# Nanobody design against bacterial histidyl-tRNA synthetase

Target, bacterial histidyl-tRNA synthetase: MASQQFEPPSGTRDFLAGDLRQRERVFAAAREVFERYGFEPLQTPAFERLETLTGKYGDEGDKLIFKILRRGEREATGEADLALRYDLTVPLARVVANHGSRLPTPYKRYAIGPVWRADRPGRGRFREFTLLAGSDGNQSPHVDSGFWPYREIPGP

Starting nanobody, numbered sequentially along the chain: DVQLVESGGGLVQAGGSLRLSCAASGFIFMISNMYWGRQAPGKGREWVSGISFDGGRTAYASSVKGRFTISRDNAKNTLYLQMNNLKPEDTALYYCVKEKLHMDVDSPDFLDYGYWGQGTQVTVSS

The predicted pose of the binder on its target:
């Protein structure tokens, strides 16, 4: 086995057709519920400016940010000015700051997508994983994580 | 209505193992983060473990890390807690918990805002 050469990076995984189709059914169910309760979709870039993320997650969280090395002539410096998003909440705050006057009041949005955290990998501790996030304008604007922030939805 | 029905508790000697189950209904299980909590005699409720909707993230209280394993079967709407190397201090009523607020499974303060089942008793003798 040439294991590391063909495996995805530690803490990530490939989703082949059967698994991916099941995952997509889950996401479709989540979208339907969010839309039914008046939430609008939001998609933000997979990476953010490093300064946008720094200081938002405490000392331990900041250590887990995956930084993106600067390109071109500055690559040799080892510096980073971009990073993979750590949750879906800080990007939401950035969107609100950037587009506030153009957004509905209250702004009820949902987001579904991967986030990245540089934990030591293991069972139940992937470095790349999907969040289902929903919030409205009446919630605290500084929720630290988006493992949900998926509100309870009444049964059928 | 949210219904959470725990089972699998019982009396076990120190060092033994138990597997708890929670049958969930009344909500869409496969998109919900889920947790285990417990309450020891004379003490307040304590977070034990959490698992994201797809199982991609799990988290454990330091007192149980390495001994307990949370898992879920979304096809069966069932949450599990495998408890190994049980200690007398693990004696408690164990609850299945559905999140009510947006919380990080790594460090949630779910005690005030989750939906809790009726619990299953775990008693660990010396």
């Amino acid at each position: 086995m040439a294991s590391q050469q063909f495996e995805p990076p530690s803490g990530t995984r490939d989703f082949l057709a059967g698994d991916l189709r099941q995952r997509e059914r889950v996401f479709a169910a989540a979208r339907e519920v969010f839309e039914r309760y008046g939430f609008e979709p939001l998609q933000t870039p997979a990476f953010e400016r490093l300064e946008t993320l720094t200081g938002k997650y405490g000392d331990e969280g900041d250590k887990l940010i995956f930084k993106i090395l600067r390109r071109g002539e500055r690559e040799a410096t080892g510096e980073a000015d971009l990073a993979l998003r750590y949750d879906l909440t800080v990007p939401l705050a950035r969107v609100v700051a950037n587009h506030g006057s153009r957004l509905p009041t209250p702004y009820k949005r949902y987001a579904i997508g991967p986030v990245w955290r540089a934990d030591r990998p293991g069972r139940g501790r992937f470095r790349e994983f999907t969040l289902l996030a929903g919030s409205d304008g009446n919630q605290s604007p500084h929720v630290d994580s988006g493992f949900w922030p998926y509100r309870e939805i009444p049964g059928p | 209505d949210v219904q959470l029905v725990e089972s699998g508790g019982g009396l076990v000697q120190a060092g033994g193992s138990l597997r708890l189950s929670c049958a969930a209904s009344g909500f869409i299980f496969m998109i919900s983060n889920m947790y285990w909590g417990r309450q020891a005699p004379g003490k307040g409720r304590e977070w034990v473990s959490g698992i994201s909707f797809d199982g991609g993230r799990t988290a454990y209280a330091s007192s149980v890390k390495g001994r307990f394993t949370i898992s879920r079967d979304n096809a069966k709407n069932t949450l599990y807690l495998q408890m190994n190397n049980l200690k007398p201090e693990d004696t408690a009523l164990y609850y299945c918990v559905k999140e009510k607020l947006h919380m990080d499974v790594d460090s949630p303060d779910f005690l005030d805002y989750g939906y809790w089942g009726q619990g299953t008793q775990v008693t660990v003798s010396s």

All structures and effects described here come from computer prediction rather than measurement, and real binding may differ.

## CDR1, CDR2 and the surrounding loop positions

Round 1. What does R57K do to the starting design, our first parent? In CDR2, the binder's Arg57 forms a salt bridge with target Asp119, hydrogen-bonds to the backbone of Phe126, rests on Phe129 and lies near the like-charged Arg117.

Prediction: The swap is very harmful, and the model cannot place the variant with confidence. Lysine keeps the charge, so the site probably also needs arginine's flat guanidinium group, which can donate hydrogen bonds in several directions.

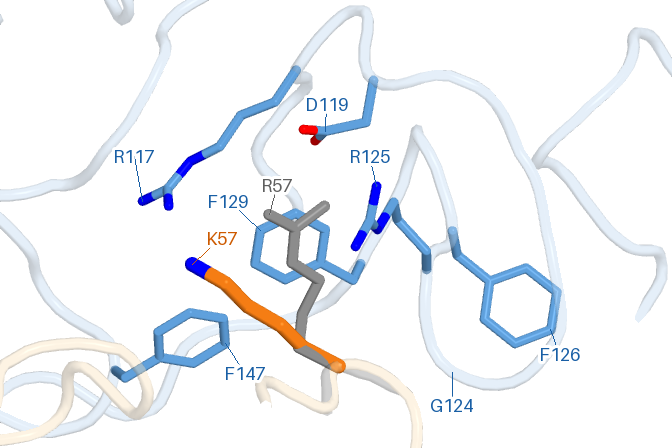
R57K overlaid on the parent's pose near target Asp119, Phe126 and Phe129, with the old side chain gray, the new one orange and target residues blue. Each close-up shows one of several predicted models, with close polar atoms joined by dashes; the text follows the consensus of the predictions, so the two can differ.

Round 2. How does M30I fare? The binder's Met30, in CDR1, lies against Val26 in a target helix.

Prediction: It scores below the parent and has no dependable pose. Both residues are hydrophobic, but branched isoleucine may fit less easily than flexible methionine.

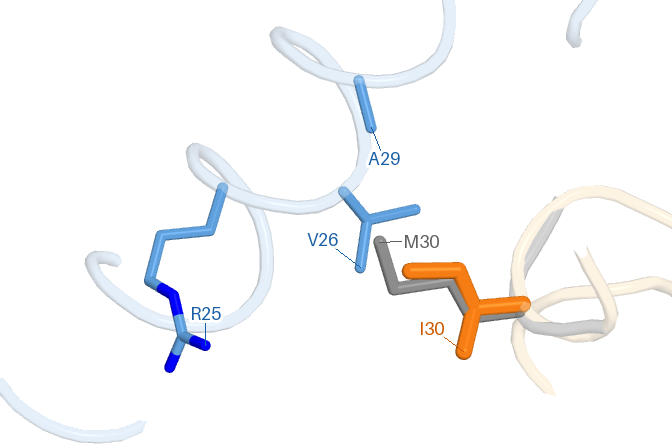
M30I overlaid on the parent's pose beside target Arg25, Val26 and Ala29.

Round 3. What follows from combining D54W, T58H and H102I? In CDR2, Asp54 pairs with target Arg23, and Thr58 touches and hydrogen-bonds to target Gly124. In CDR3, His102 bonds to the backbone of target Gly134 and leans on Trp148.

Prediction: The effect is strongly negative, leaving no reliable complex. Tryptophan cannot replace the salt bridge, but the blame cannot be assigned to any one swap.

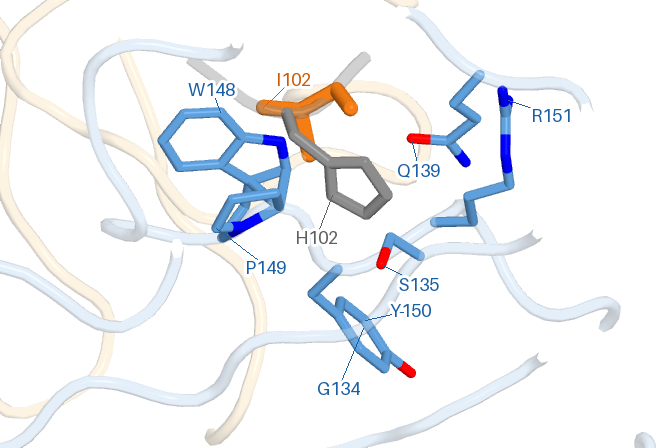
H102I overlaid on the parent's pose near target Gly134 and Trp148.

Round 4. Where does Y115R lead? Tyr115, at the end of the binder's CDR3, hydrogen-bonds to target Glu152.

Prediction: The variant scores far below the parent, with an uncertain pose. Arginine could in principle pair with glutamate, so that contact does not explain the result. Perhaps the aromatic ring supports the loop.

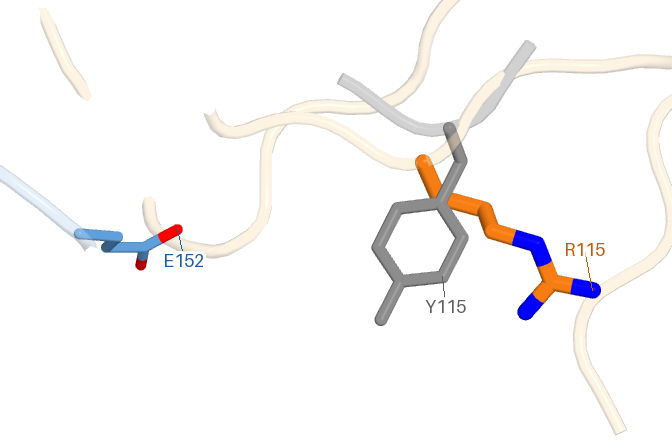
Y115R beside target Glu152.

Round 5. What happens with S52D, F53E and D104E together? In CDR2, Ser52 has no lasting target contact, while Phe53 nestles against target Val26, Phe27, Thr130 and Leu132. Asp104 in CDR3 forms a salt bridge with target Arg117.

Prediction: The set is very harmful, and no trustworthy pose emerges. Putting a charge into the largely hydrophobic site of Phe53 is a plausible cause, though the other swaps may contribute.

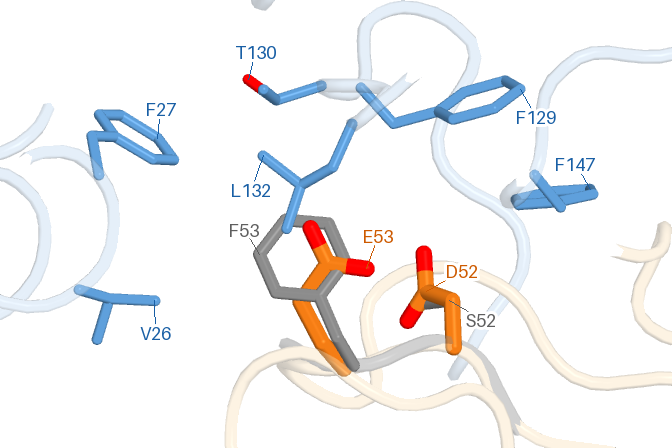
F53E and S52D overlaid on the parent's pose near target Val26, Phe27, Thr130 and Leu132.

Round 6. What is the effect of G26A? The binder's Gly26, at the start of CDR1, makes no consistent contact with the target.

Prediction: It is strongly negative, and the binder's placement becomes uncertain. Contacts offer no explanation, but glycine may allow a backbone turn that alanine strains.

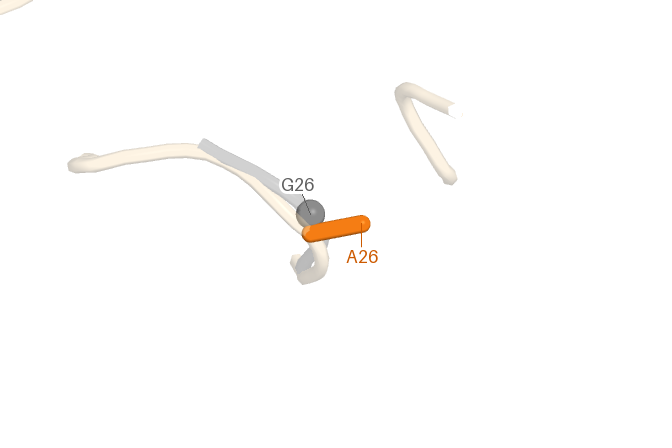
G26A overlaid on the parent's pose, with no target residue close enough to draw.

Round 7. How does T58N compare with the parent? The binder's Thr58 sits against target Gly124, bonding to its backbone through both main chain and side chain.

Prediction: The swap is helpful and is carried forward. Asn58 keeps those contacts and adds a hydrogen bond from its backbone to target Arg125. The pose shifts, and the binder's Arg57 now rests on Arg125 while its Asp106 forms a salt bridge there. The gain may come from this closer engagement of the target loop.

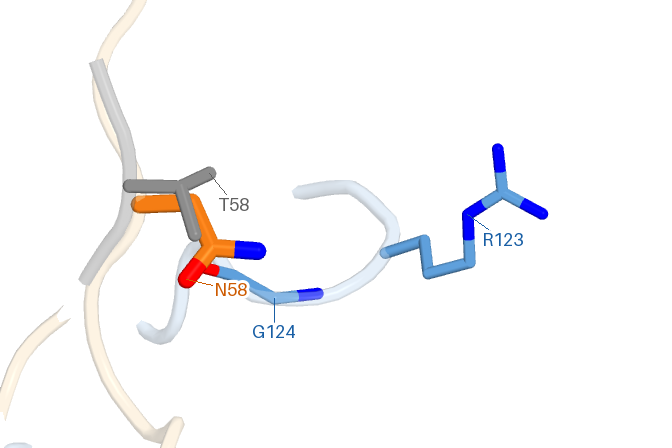
T58N beside target Arg123 and Gly124.

## CDR3 and its neighbours

Round 8. What does D104E do alone? The binder's Asp104 is still paired with target Arg117.

Prediction: The variant scores below the parent. Glu104 finds no steady partner and the pose moves. The binder's Asp106 loses its salt bridges to target Arg117 and Arg125, and its Arg57 stops resting on Arg117. The charge is unchanged, so the extra side-chain length probably upsets this network.

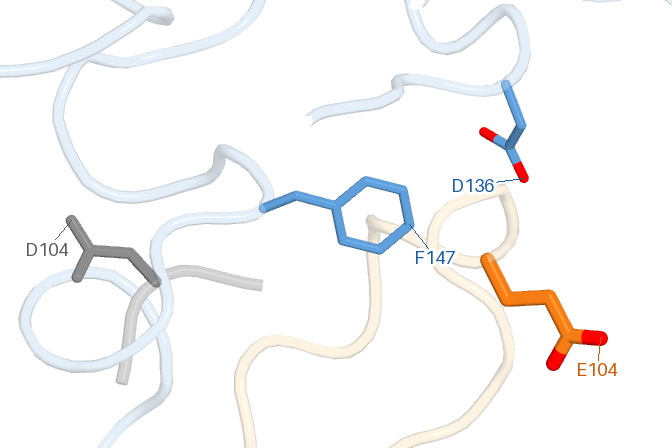
D104E near target Asp136 and Phe147, with the parent overlaid on the new pose.

Round 9. What comes of H102G? In the current parent, His102 of CDR3 presses against target Phe34 and Leu132.

Prediction: The effect is positive, and this variant becomes the parent. The pose shifts, with Gly102 only grazing target Leu132, Ala133 and Gly134. Removing the side chain may let the loop settle closer to this target strand, an advantage that could outweigh the lost packing.

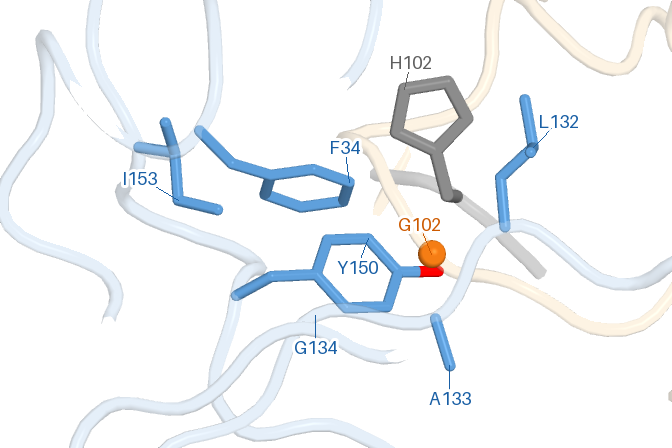
H102G near target Phe34, Leu132, Ala133 and Gly134.

Round 10. How does the design respond to Y113E? Tyr113 in CDR3 has no stable target contact.

Prediction: The swap is harmful. Glu113 gains no partner, the pose shifts, and the binder's Asp106 loses its salt bridge to target Arg125. The effect seems indirect, perhaps acting through the shape of CDR3.

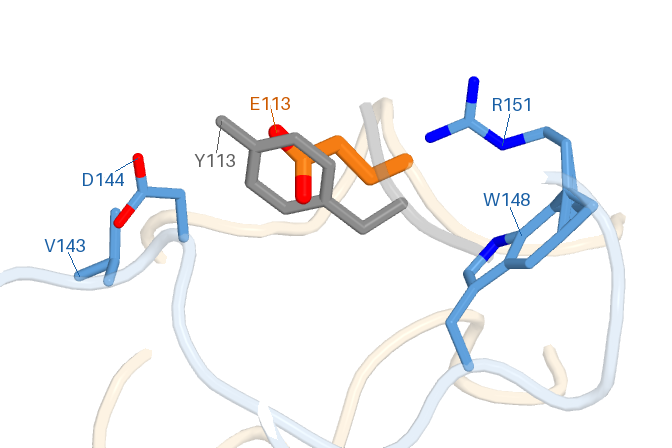
Y113E near target Asp144, Trp148 and Arg151.

Round 11. What do I31M, L101R and Y113D do jointly? Ile31 in CDR1 touches target Val26 and Ala30. In CDR3, Leu101 lies on target Phe34, and Tyr113 has no regular partner.

Prediction: They score far below the parent and yield no convincing pose. Arginine seems ill suited to a hydrophobic contact, and an acid at binder position 113 was already unfavorable, but the effects cannot be separated.

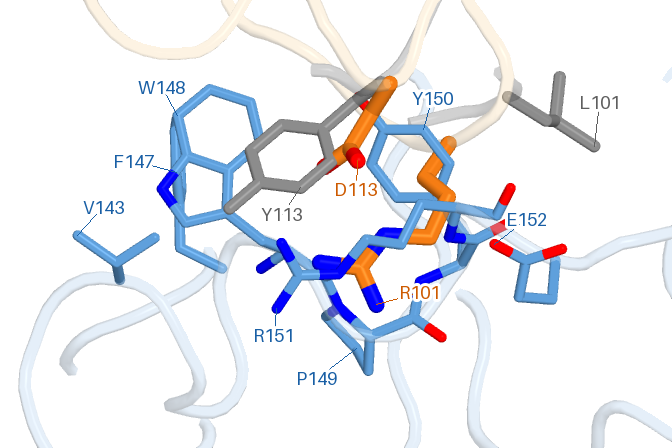
L101R and Y113D overlaid on the parent's pose near target Trp148, Tyr150 and Arg151.

Round 12. What difference does S32R make? Ser32 in CDR1 does not consistently reach the target.

Prediction: It is harmless but scores about level with the parent, so it is not kept. Arg32 hydrogen-bonds to the backbone of target Ile153, and the binder's Lys100 meets target Glu152. These contacts may only just repay the cost of holding long side chains still.

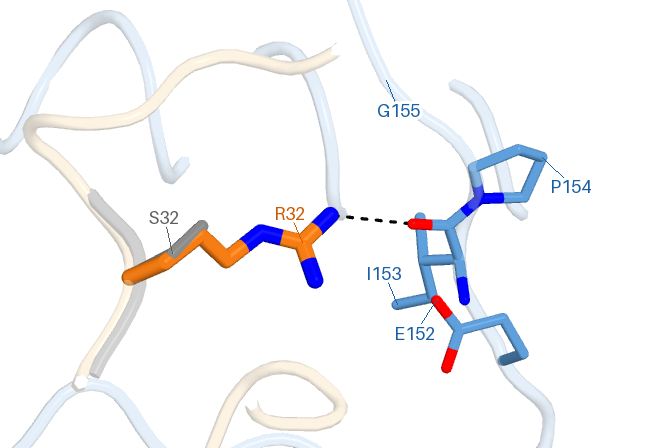
S32R beside target Glu152, Ile153 and Pro154.

Round 13. How does L101P turn out? The binder's Leu101 packs against Phe34 in the target helix.

Prediction: The effect is strongly negative, with no credible pose. Proline has less reach, restricts the backbone and lacks an amide hydrogen, any of which could disturb CDR3 here.

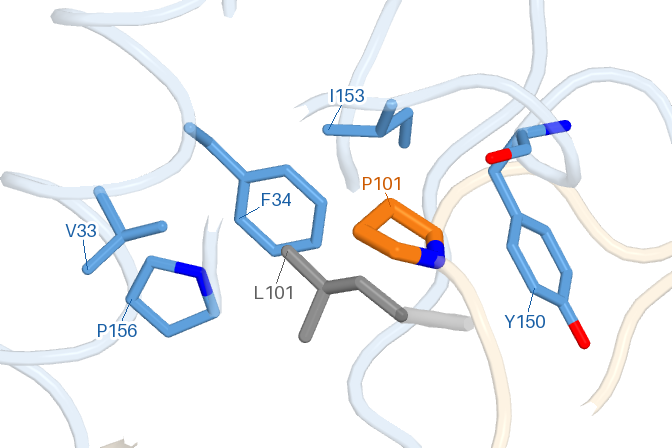
L101P overlaid on the parent's pose near target Val33, Phe34 and Pro156.

## CDR2 and the flanking contacts

Round 14. What results from N58L, A59D and Y115F? The binder's Asn58 rests on target Gly124 and uses its backbone to bond to Gly124 and Arg125. Its Ala59 just brushes target Arg125, and its Tyr115 now has no steady contact.

Prediction: The combination scores below the parent and adopts a different pose. Leu58 keeps the contacts with target Gly124 but loses the bond to Arg125. Asp59 forms a salt bridge with target Arg125, touches Pro149 and Tyr150, and hydrogen-bonds to Tyr150. Phe115 stays unengaged. The new contacts may come at the expense of a better overall fit, though no swap is isolated.

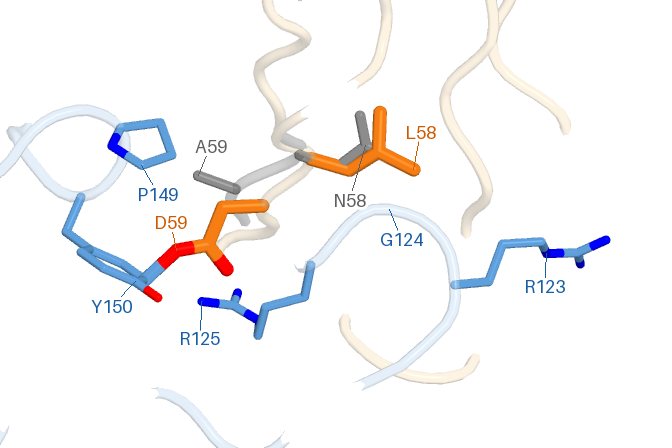
N58L and A59D near target Gly124, Arg125, Pro149 and Tyr150.

Round 15. What does R57N do? The binder's Arg57 retains its bonds to target Asp119 and the Phe126 backbone, and lies against Phe129 and the like-charged Arg117 and Arg125.

Prediction: The swap is very harmful, and the complex cannot be modelled with confidence. Asparagine removes the charge repulsion but also the reach and the salt bridge. Taken with the lysine result, this suggests a need for arginine itself.

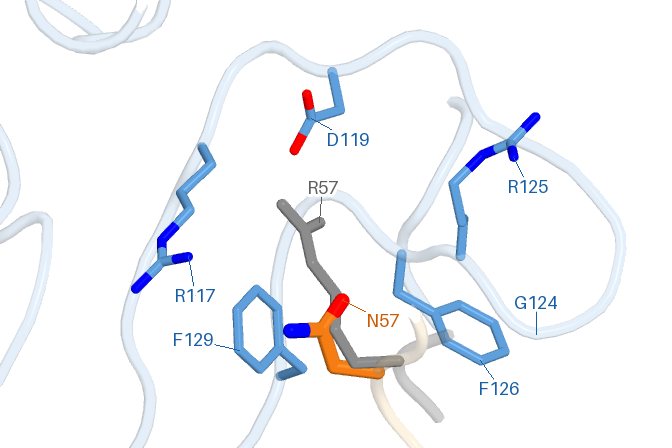
R57N near target Arg117, Asp119, Phe126 and Phe129.

Round 16. How do S32R, G56S and E99A fare together? Gly56 in CDR2 shares a main-chain hydrogen bond with target Phe126. Neither Ser32 in CDR1 nor Glu99 in CDR3 has a lasting target contact.

Prediction: The set scores above the parent, and all three swaps are kept. Ser56 preserves the bond and also packs against target Phe126, Arg32 bonds to the backbone of target Pro156, and Ala99 remains unengaged. The binder's Ile31 gains target Ala29 and its Lys100 gains target Pro156, while its Arg57 and Asn58 lose contact with target Arg125. S32R alone was neutral, so the benefit probably involves one or both of the other swaps, possibly in concert with it.

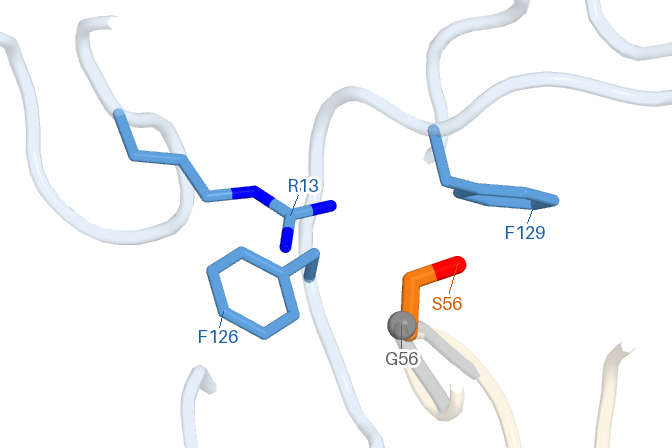
G56S near target Arg13, Phe126 and Phe129.

Round 17. What is the outcome of F53W, D54L and L101R? The binder's Phe53 sits among target Val26, Phe27, Thr130 and Leu132, and its Asp54 pairs with target Arg23. Its Leu101 now touches target Val33, Phe34 and Pro156, with main-chain bonds to Gly155 and Pro156.

Prediction: The effect is strongly negative, and no reliable pose remains. A larger ring, a lost salt bridge and a charge on a hydrophobic surface could each be responsible.

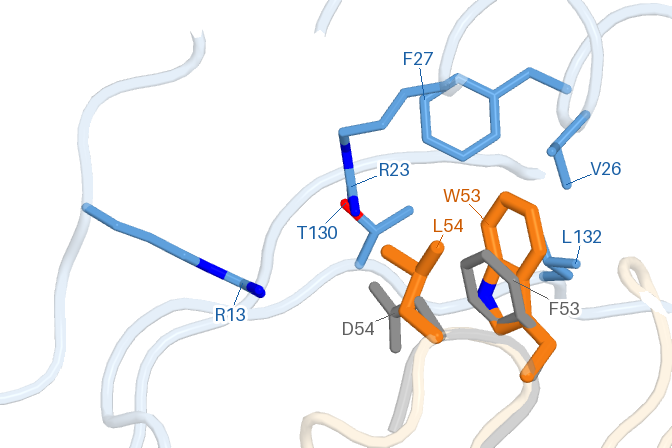
F53W and D54L overlaid on the parent's pose near target Arg23, Val26, Phe27 and Leu132.

## The resulting interface

The best design comes from round 16 and carries S32R, G56S, T58N, E99A and H102G. It scores far above the start, and its interface is predicted with confidence.

Final nanobody: DVQLVESGGGLVQAGGSLRLSCAASGFIFMIRNMYWGRQAPGKGREWVSGISFDGSRNAYASSVKGRFTISRDNAKNTLYLQMNNLKPEDTALYYCVKAKLGMDVDSPDFLDYGYWGQGTQVTVSS

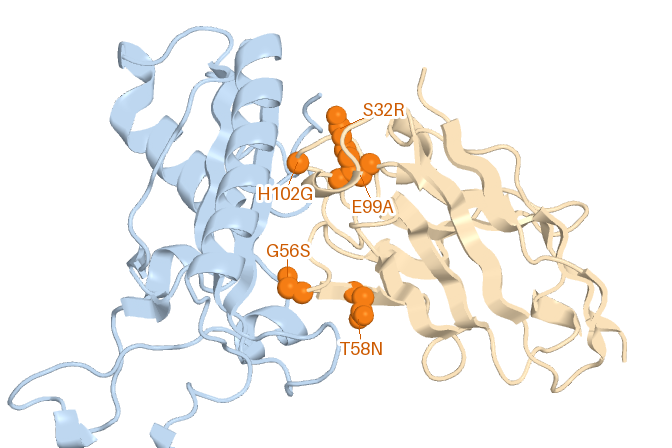
The whole final complex, with the target pale blue, the binder pale orange and side chains that differ from the start shown as orange spheres.

The predictions favor hydrophobic side chains against the target's helical face around Val26, Ala30 and Phe34, supplied by the binder's Met30, Ile31, Phe53 and Leu101. They also favor specific charge partners: binder Arg57 for target Asp119, Asp54 for target Arg23, and the short Asp104 for target Arg117. In the final model, binder Asp109 also pairs with target Arg151. Binder positions 31, 53 and 54 were changed only in combinations, so their individual needs are less certain.

Backbone fit appears to matter too. The favored design has small polar residues, Ser56 and Asn58, bonding through their main chain to target Phe126 and Gly124, and a Gly102 that does the same with target Leu132. The binder's Arg32, Lys100, Leu101, Met103 and Tyr113 gather around the target's tail, from Pro154 to Pro156.

The predictions argue against replacing the binder's Arg57, branching its position 30, lengthening its Asp104, putting proline at 101 or an acid at 113, and probably against adding charge at the hydrophobic contacts. They also favor keeping the binder's Gly26 and Tyr115, which may support the loops even without touching the target.